# Refining a minibinder against a bacterial universal stress protein

The target is a bacterial universal stress protein, from a family that helps cells endure adverse conditions. Its binding site combines an exposed β-strand edge with neighbouring helices and loops.

Target sequence: MYHRILVAVENSEADRAILAHVARLAKLTGAELLLVHVADGWAARHFDELKLRESEEMKADRAYLEELRRDLTSQGFTVEARLALGDPATELIKAAADQHADLIAMSTHGHRFISDVLHGATADRVRHLVKIPVLLLRAQ

Starting minibinder, 77 residues: DDDDEDDDEDDEEEVAIIEIDDEPVILRKYKDGTYELEYYDPDENIPIILIFKGSIEEAKERFEEELRAIREASRNQ

A model of the two together, with the target as the first chain:
Amino acid sequence: MYHRILVAVENSEADRAILAHVARLAKLTGAELLLVHVADGWAARHFDELKLRESEEMKADRAYLEELRRDLTSQGFTVEARLALGDPATELIKAAADQHADLIAMSTHGHRFISDVLHGATADRVRHLVKIPVLLLRAQ
Amino acid sequence: DDDDEDDDEDDEEEVAIIEIDDEPVILRKYKDGTYELEYYDPDENIPIILIFKGSIEEAKERFEEELRAIREASRNQ
Repeated sequence: MYHRILVAVENSEADRAILAHVARLAKLTGAELLLVHVADGWAARHFDELKLRESEEMKADRAYLEELRRDLTSQGFTVEARLALGDPATELIKAAADQHADLIAMSTHGHRFISDVLHGATADRVRHLVKIPVLLLRAQ
Repeated sequence: DDDDEDDDEDDEEEVAIIEIDDEPVILRKYKDGTYELEYYDPDENIPIILIFKGSIEEAKERFEEELRAIREASRNQ
């Protein structure tokens, strides 16, 4: 079914639920995991252009990702983790293509009903622009 | 009647409610060929939507297999 699952992580409590779900999928399918967090904001969007040094927030993001990677690896999964900088939808689509993901899993926020999966610009753009399945999990 | 709010959320065409292993699941088909499967994760009790493209036959088959695989893993915990 799936061979490589990209999981968009947010550095929030929402990560627990989506990682738990995707880990069950990966256990059944033997899929490898690619964890991606996209740092967004003025500094992240201009990071290379202005040759900025990593902020304390970016360092914390990397440490969080590495902790998740180690935890999943200790459970027997093959896991890579990546911090991307820029527009979330653009970077997730690029990472999925670059790493040949066959599923993108991500959390959504701000809506309570599944039928109105919104409409967060990120989730909406990702699902319209990729040709692989997208799994959305409603965050708390 | 013309609802200006939302043109049916990406031009939704069809909705079906089916049961798989006693769980109600909503299958939605959109005009652009996209399908959505909406259900609750039985262990986490949270809403999950799987979005994919394909034929109706493929959509039903993929949906049933994927949900069975997910539920089987959860039940073994």

The binder's fourth strand runs along that edge, where P47, I49 and I51 form backbone hydrogen bonds with target R138, L136 and V134, respectively. Each mutant is made from the best design so far, called the template, and compared with it. All complexes are modelled, so structures and binding outcomes alike are predictions rather than measurements.

## 1. I51V

Binder I51, on strand 4, rests against target R127, V134 and L136. If I51V is introduced, the predicted verdict for binding is essentially no change, and the template stays. Valine gives up that packing but keeps the backbone hydrogen bond to V134, suggesting that a smaller nonpolar residue can support the strand pairing.

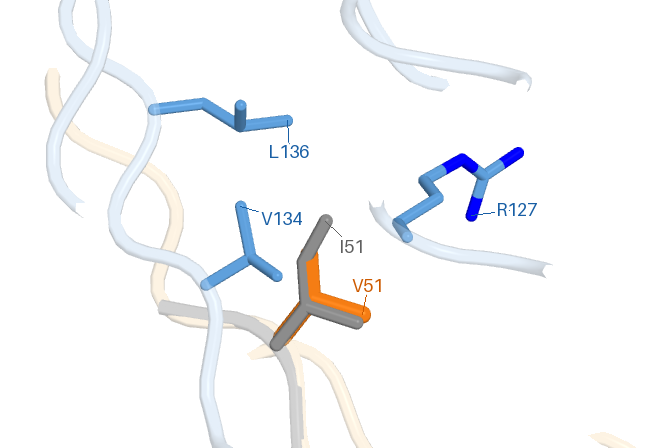
I51V beside target R127, V134 and L136, with the old side chain gray, the new one orange and target residues blue. The close-ups each come from a single predicted structure, whose polar contacts are dashed; only those that persist from model to model count as bonds in the text.

## 2. I46R

Binder I46, early in strand 4, touches target L137. The I46R variant's predicted affinity stays about level with the template's, and the change is not kept. Arginine still meets L137, probably through its hydrocarbon stem. Binder E36 loses its salt bridge to target R127, and binder E38 and Y40 leave target I114, at little apparent cost.

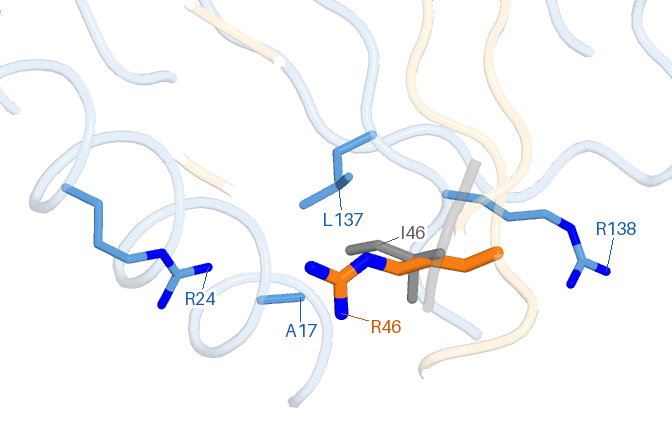
I46R with target A17, R24, L137 and R138.

## 3. I48L/A73H

Binder I48, on strand 4, lies against target H21, L135 and L137, while A73, in the binder's helix, touches target R24. The I48L/A73H mutant is expected to bind more avidly than the template, and replaces it.

Both new residues keep the same partners. Binder E44 gains contact with target A20 and a salt bridge to R24, and binder E65 reaches target M1, although binder Y40 leaves target I114. A subtly better fit may be responsible, but neither change can be credited alone.

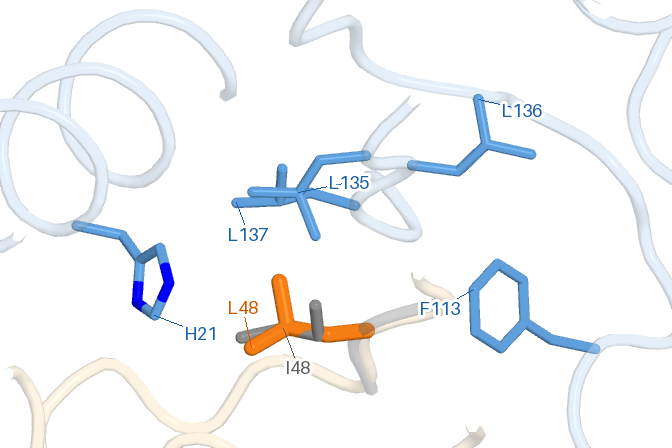
I48L among target H21, F113, L135, L136 and L137.

## 4. R62V

Binder R62 extends from the helix to target M1. R62V, compared with the template, is predicted to reduce affinity and is discarded. No reliable bound arrangement emerges. Valine may be too short to reach M1, and its β-branched shape is generally less suited to helices.

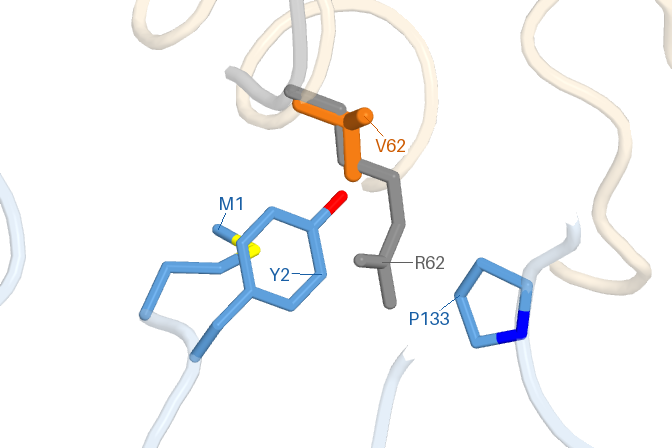
R62V near target M1, Y2 and P133.

## 5. L48I/L50V

On binder strand 4, L48 contacts target H21, L135 and L137, and L50 also meets L135. For the L48I/L50V variant, the computed strength of binding shrinks, so both leucines stay. The binder's placement becomes uncertain. Restoring isoleucine while shortening residue 50 may cover L135 less well, though the two effects cannot be separated.

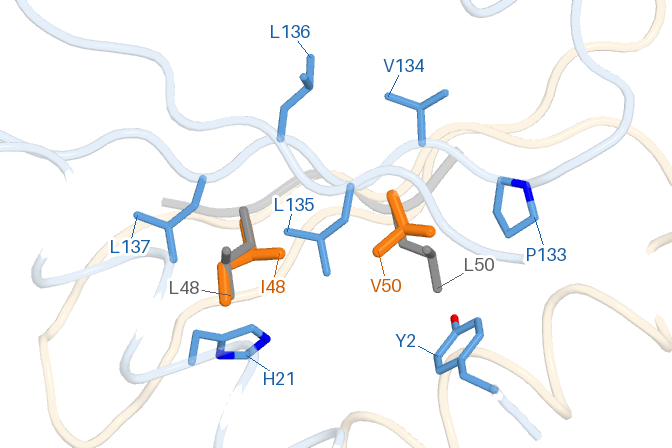
L48I/L50V facing target Y2, H21 and P133 through L137.

## 6. E38F/N76D

In the template, neither binder E38, on strand 3, nor N76, in the terminal loop, touches the target consistently. With E38F/N76D, the binder's modelled hold on the target loosens greatly, and the pair is dropped. No dependable complex is obtained, and the old contacts do not explain the loss.

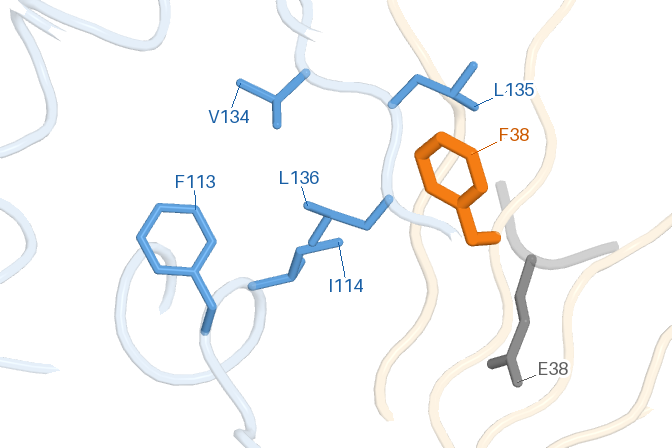
E38F near target F113, I114 and V134 through L136.

## 7. E66F/R68N

In the binder's helix, E66 hydrogen-bonds to target H21 and leans on L25, while R68 grazes target L28. If E66F/R68N is introduced, the predicted verdict is severe impairment, and the template stands. The binder has no well-defined position. Phenylalanine cannot make glutamate's hydrogen bond, and asparagine is a poor helix former, so either change could contribute.

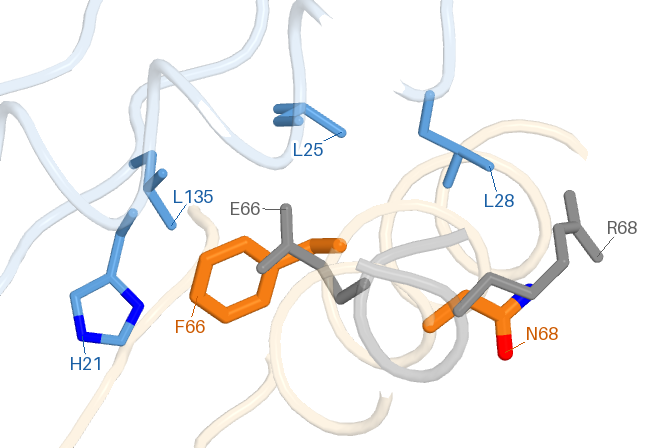
E66F/R68N with target H21, L25, L28 and L135.

## 8. Y39F

Binder Y39, on strand 3, only brushes target L135. The Y39F variant's computed affinity remains roughly level with the template's, so tyrosine stays. Phenylalanine makes the same marginal contact, which suggests that the hydroxyl contributes little in this template.

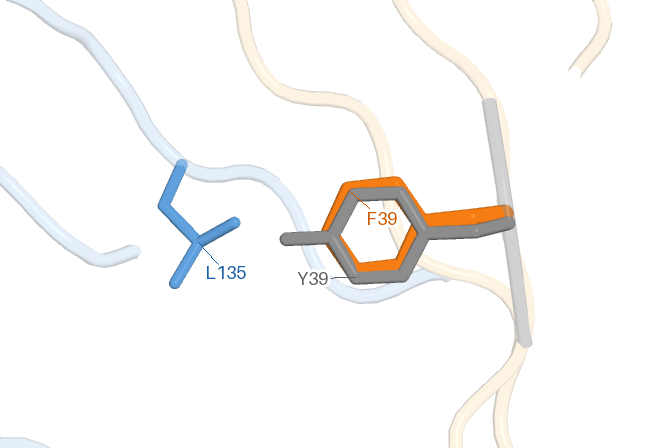
Y39F beside target L135.

## 9. L50S

Binder L50 sits on strand 4 against target L135. The L50S mutant is expected to bind far less avidly than the template and is set aside. It cannot be placed convincingly on the target. Small, polar serine probably leaves a gap in the hydrophobic packing beside the paired strands.

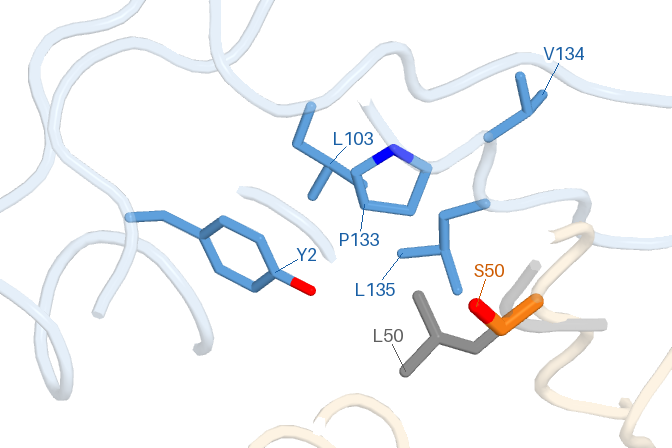
L50S with target Y2, L103 and P133 through L135.

## 10. I51D

Binder I51 contacts target R127 and L136 while its backbone pairs with V134. I51D is predicted to reduce affinity relative to the template and is not adopted. The bound geometry is unresolved. Although R127 offers an opposite charge, aspartate is costly to bury and poorly suited to strands, which may outweigh any attraction.

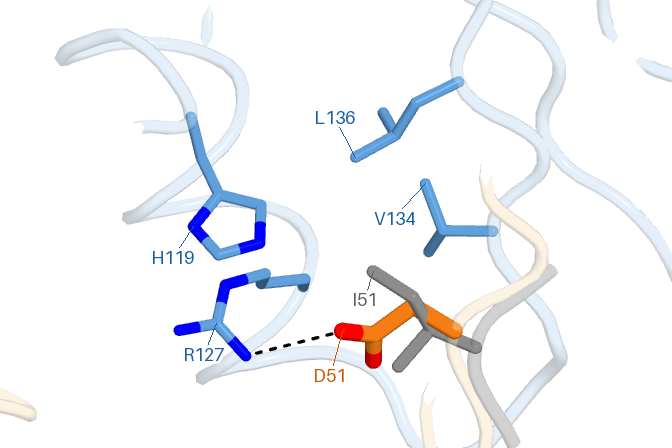
I51D near target H119, R127, V134 and L136.

## 11. E44K

Binder E44, in the loop before strand 4, touches target A20 and forms a salt bridge with R24. For the E44K variant, the predicted strength of binding shrinks, and glutamate stays.

Lysine finds no lasting partner, plausibly because R24 repels it. Binder D41 also loses its hydrogen bond to target H21, and binder L48 slips off target L135. A new contact between binder R28 and target I114 apparently fails to compensate.

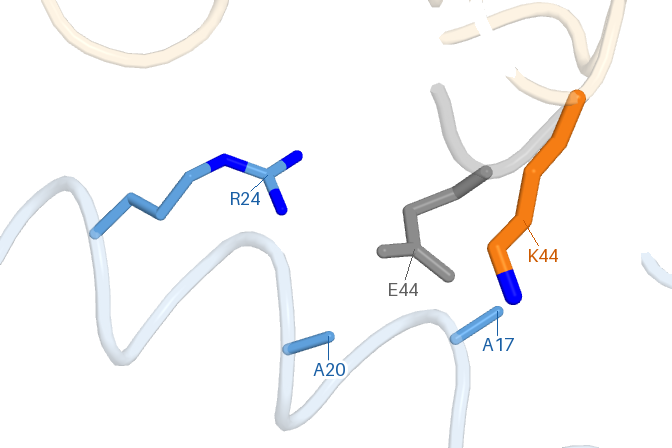
E44K opposite target A17, A20 and R24.

## 12. E44V/L48K

Binder E44 engages target A20 and R24, and binder L48 nestles among target H21, L135 and L137. With E44V/L48K, the computed hold on the target loosens sharply, and neither change is kept. No credible binding mode appears. Removing a salt bridge and putting a charge in a largely nonpolar site are both plausible causes.

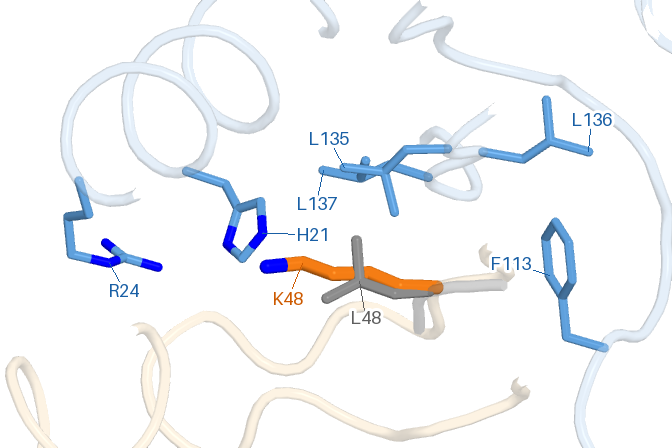
L48K among target H21, R24, F113 and L135 through L137.

## 13. I51Q/F52I

On binder strand 4, I51 meets target R127 and L136, and F52 covers target P133. If I51Q/F52I is introduced, the modelled verdict is impairment, so the template is retained.

Both new residues keep those partners, but the binder shifts. Its D32 and T34 reach target R127 and its I49 settles on target L136, while its D41 loses target H21 and R24 and its E44 leaves target A20. The loss of these helix contacts may outweigh the gains.

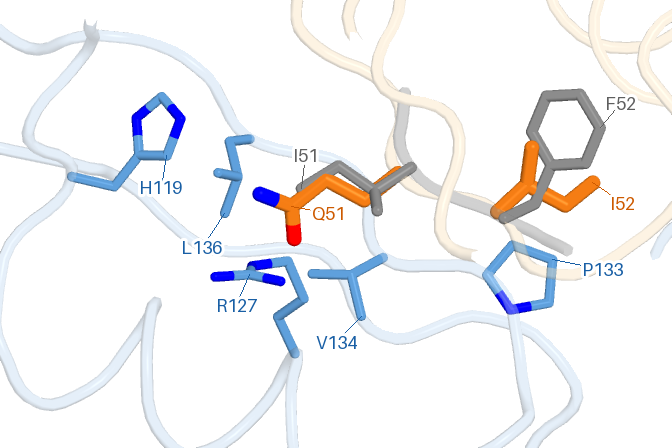
I51Q/F52I with target H119, R127, P133, V134 and L136.

## 14. D41Q/E44Y

Binder D41, on strand 3, and E44 both form salt bridges with target R24. The former also hydrogen-bonds to target H21, and the latter touches target A20. The D41Q/E44Y variant's predicted affinity sinks below the template's, and both acids stay. Its contacts cannot be assigned reliably, but neutral replacements presumably deprive R24 of its charge partners.

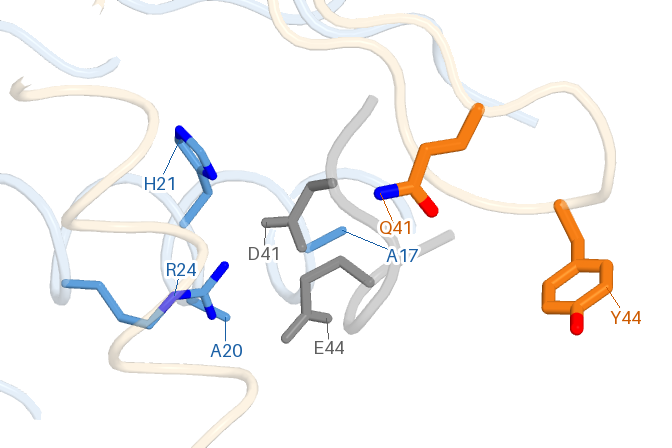
D41Q/E44Y laid onto the earlier design's pose, beside target A17, A20, H21 and R24.

## 15. E66H

From the binder's helix, E66 hydrogen-bonds to target H21 and touches L25. The E66H mutant is expected to bind far more avidly than the template, and is carried forward.

Histidine hydrogen-bonds to target Y2 and lies against Y2 and L135. Binder Y39 now supplies a hydrogen bond to target H21 and presses against H21 and L135. A compact, polar ring seems to suit this partly nonpolar site better than a carboxylate. Phenylalanine in mutant 7 lacks that hydrogen-bonding ability, though R68N clouds the comparison.

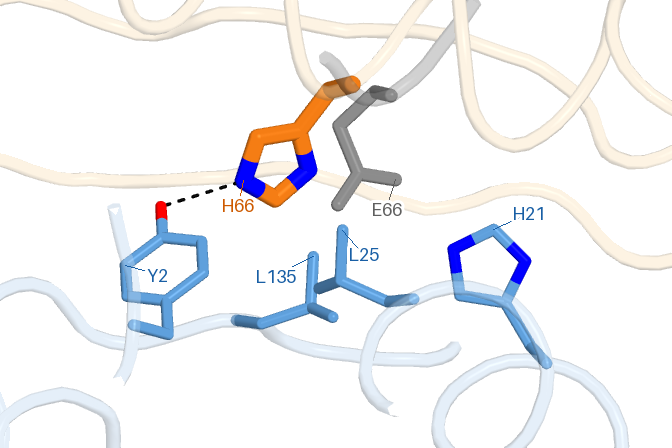
E66H among target Y2, H21, L25 and L135.

## 16. I51S

In the new template, binder I51 still rests on target R127 and L136. I51S is predicted to reduce affinity greatly and is rejected.

Serine keeps the R127 contact and the backbone bond to target V134, but loses L136. Binder R62 parts from target M1 and Y2, and binder E65 from target T29. Binder E36 gains bonds to target H119 and R127, while binder E13 approaches the like-charged target D116. Since valine is tolerated in mutant 1 without touching L136, nonpolar character and strand preference probably matter more than that particular contact.

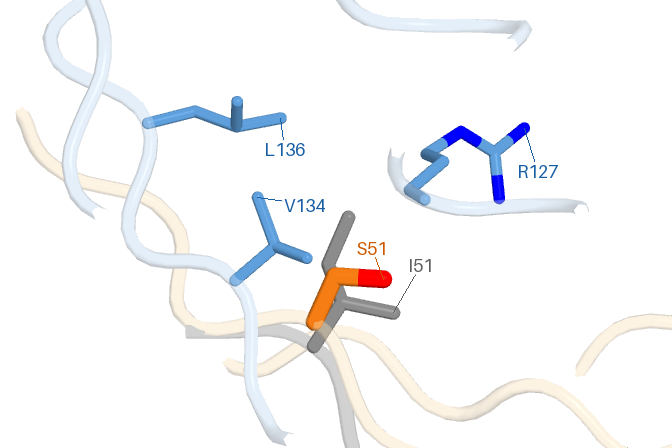
I51S beside target R127, V134 and L136.

## 17. L48Q

Binder L48 lies against target H21 and L135 in this template. For the L48Q variant, the computed strength of binding shrinks markedly, and leucine stays. No trustworthy complex results. Glutamine is similar in size, so the likely penalty is burying a polar amide without adequate hydrogen-bond partners.

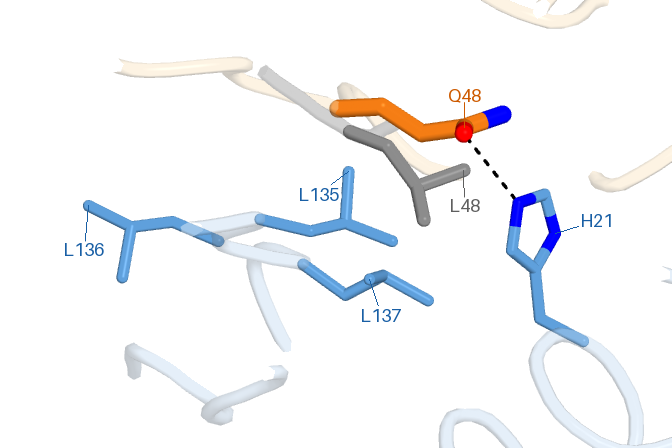
L48Q with target H21 and L135 through L137.

## 18. E65L/A69V

In the binder's helix, E65 touches target M1 and T29, while A69 touches target L25 and makes a backbone hydrogen bond to R24. With E65L/A69V, the predicted hold on the target tightens, and this mutant becomes the template.

Binder L65 spans target M1, Y2, L25, L28 and T29, and binder V69 meets target H21, L25 and L28. Binder R68 also settles against L28. Together, the changes probably bury this hydrophobic patch more completely, although their separate shares are unknown.

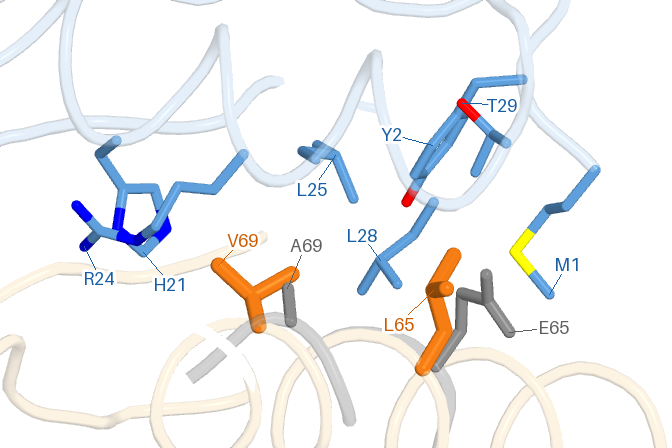
E65L/A69V against target M1, Y2, H21, R24, L25, L28 and T29.

## The final design and what the target wants

The best design overall is mutant 18, which carries I48L/E65L/E66H/A69V/A73H. It is predicted to bind far better than the starting design, and its interface is modelled with confidence.

Final sequence: DDDDEDDDEDDEEEVAIIEIDDEPVILRKYKDGTYELEYYDPDENIPLILIFKGSIEEAKERFELHLRVIREHSRNQ

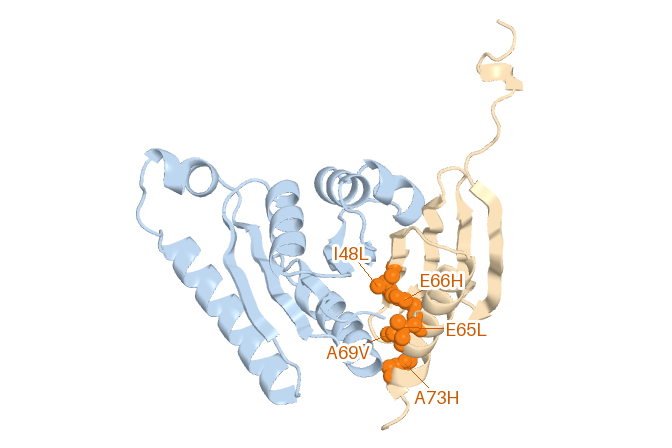
The whole final complex, with the target pale blue, the binder pale orange and side chains that differ from the start as orange spheres.

The predictions favor a binder strand that pairs with target V134 to R138 through the backbones of residues 47, 49 and 51. Its side chains should be nonpolar, with leucine at 48 and 50 against target L135 and isoleucine at 51. In the starting design, valine at 51 and arginine at 46 are tolerated without benefit.

Beside this strand, the models favor acids at binder positions 41 and 44, facing target R24. On the binder's helix, they prefer arginine at 62 and histidine at 66 near target M1 and Y2, with E66H the clearest single gain. They also favor the hydrophobic binder pair L65 and V69 over target L25 and L28. Binder Y39 hydrogen-bonds to target H21 once H66 is present, so its earlier tolerance of phenylalanine may no longer apply.

The predictions argue against polar or charged side chains at binder positions 48, 50 and 51, a positive charge at 44, loss of both acids facing R24, and valine in place of the long arginine at 62.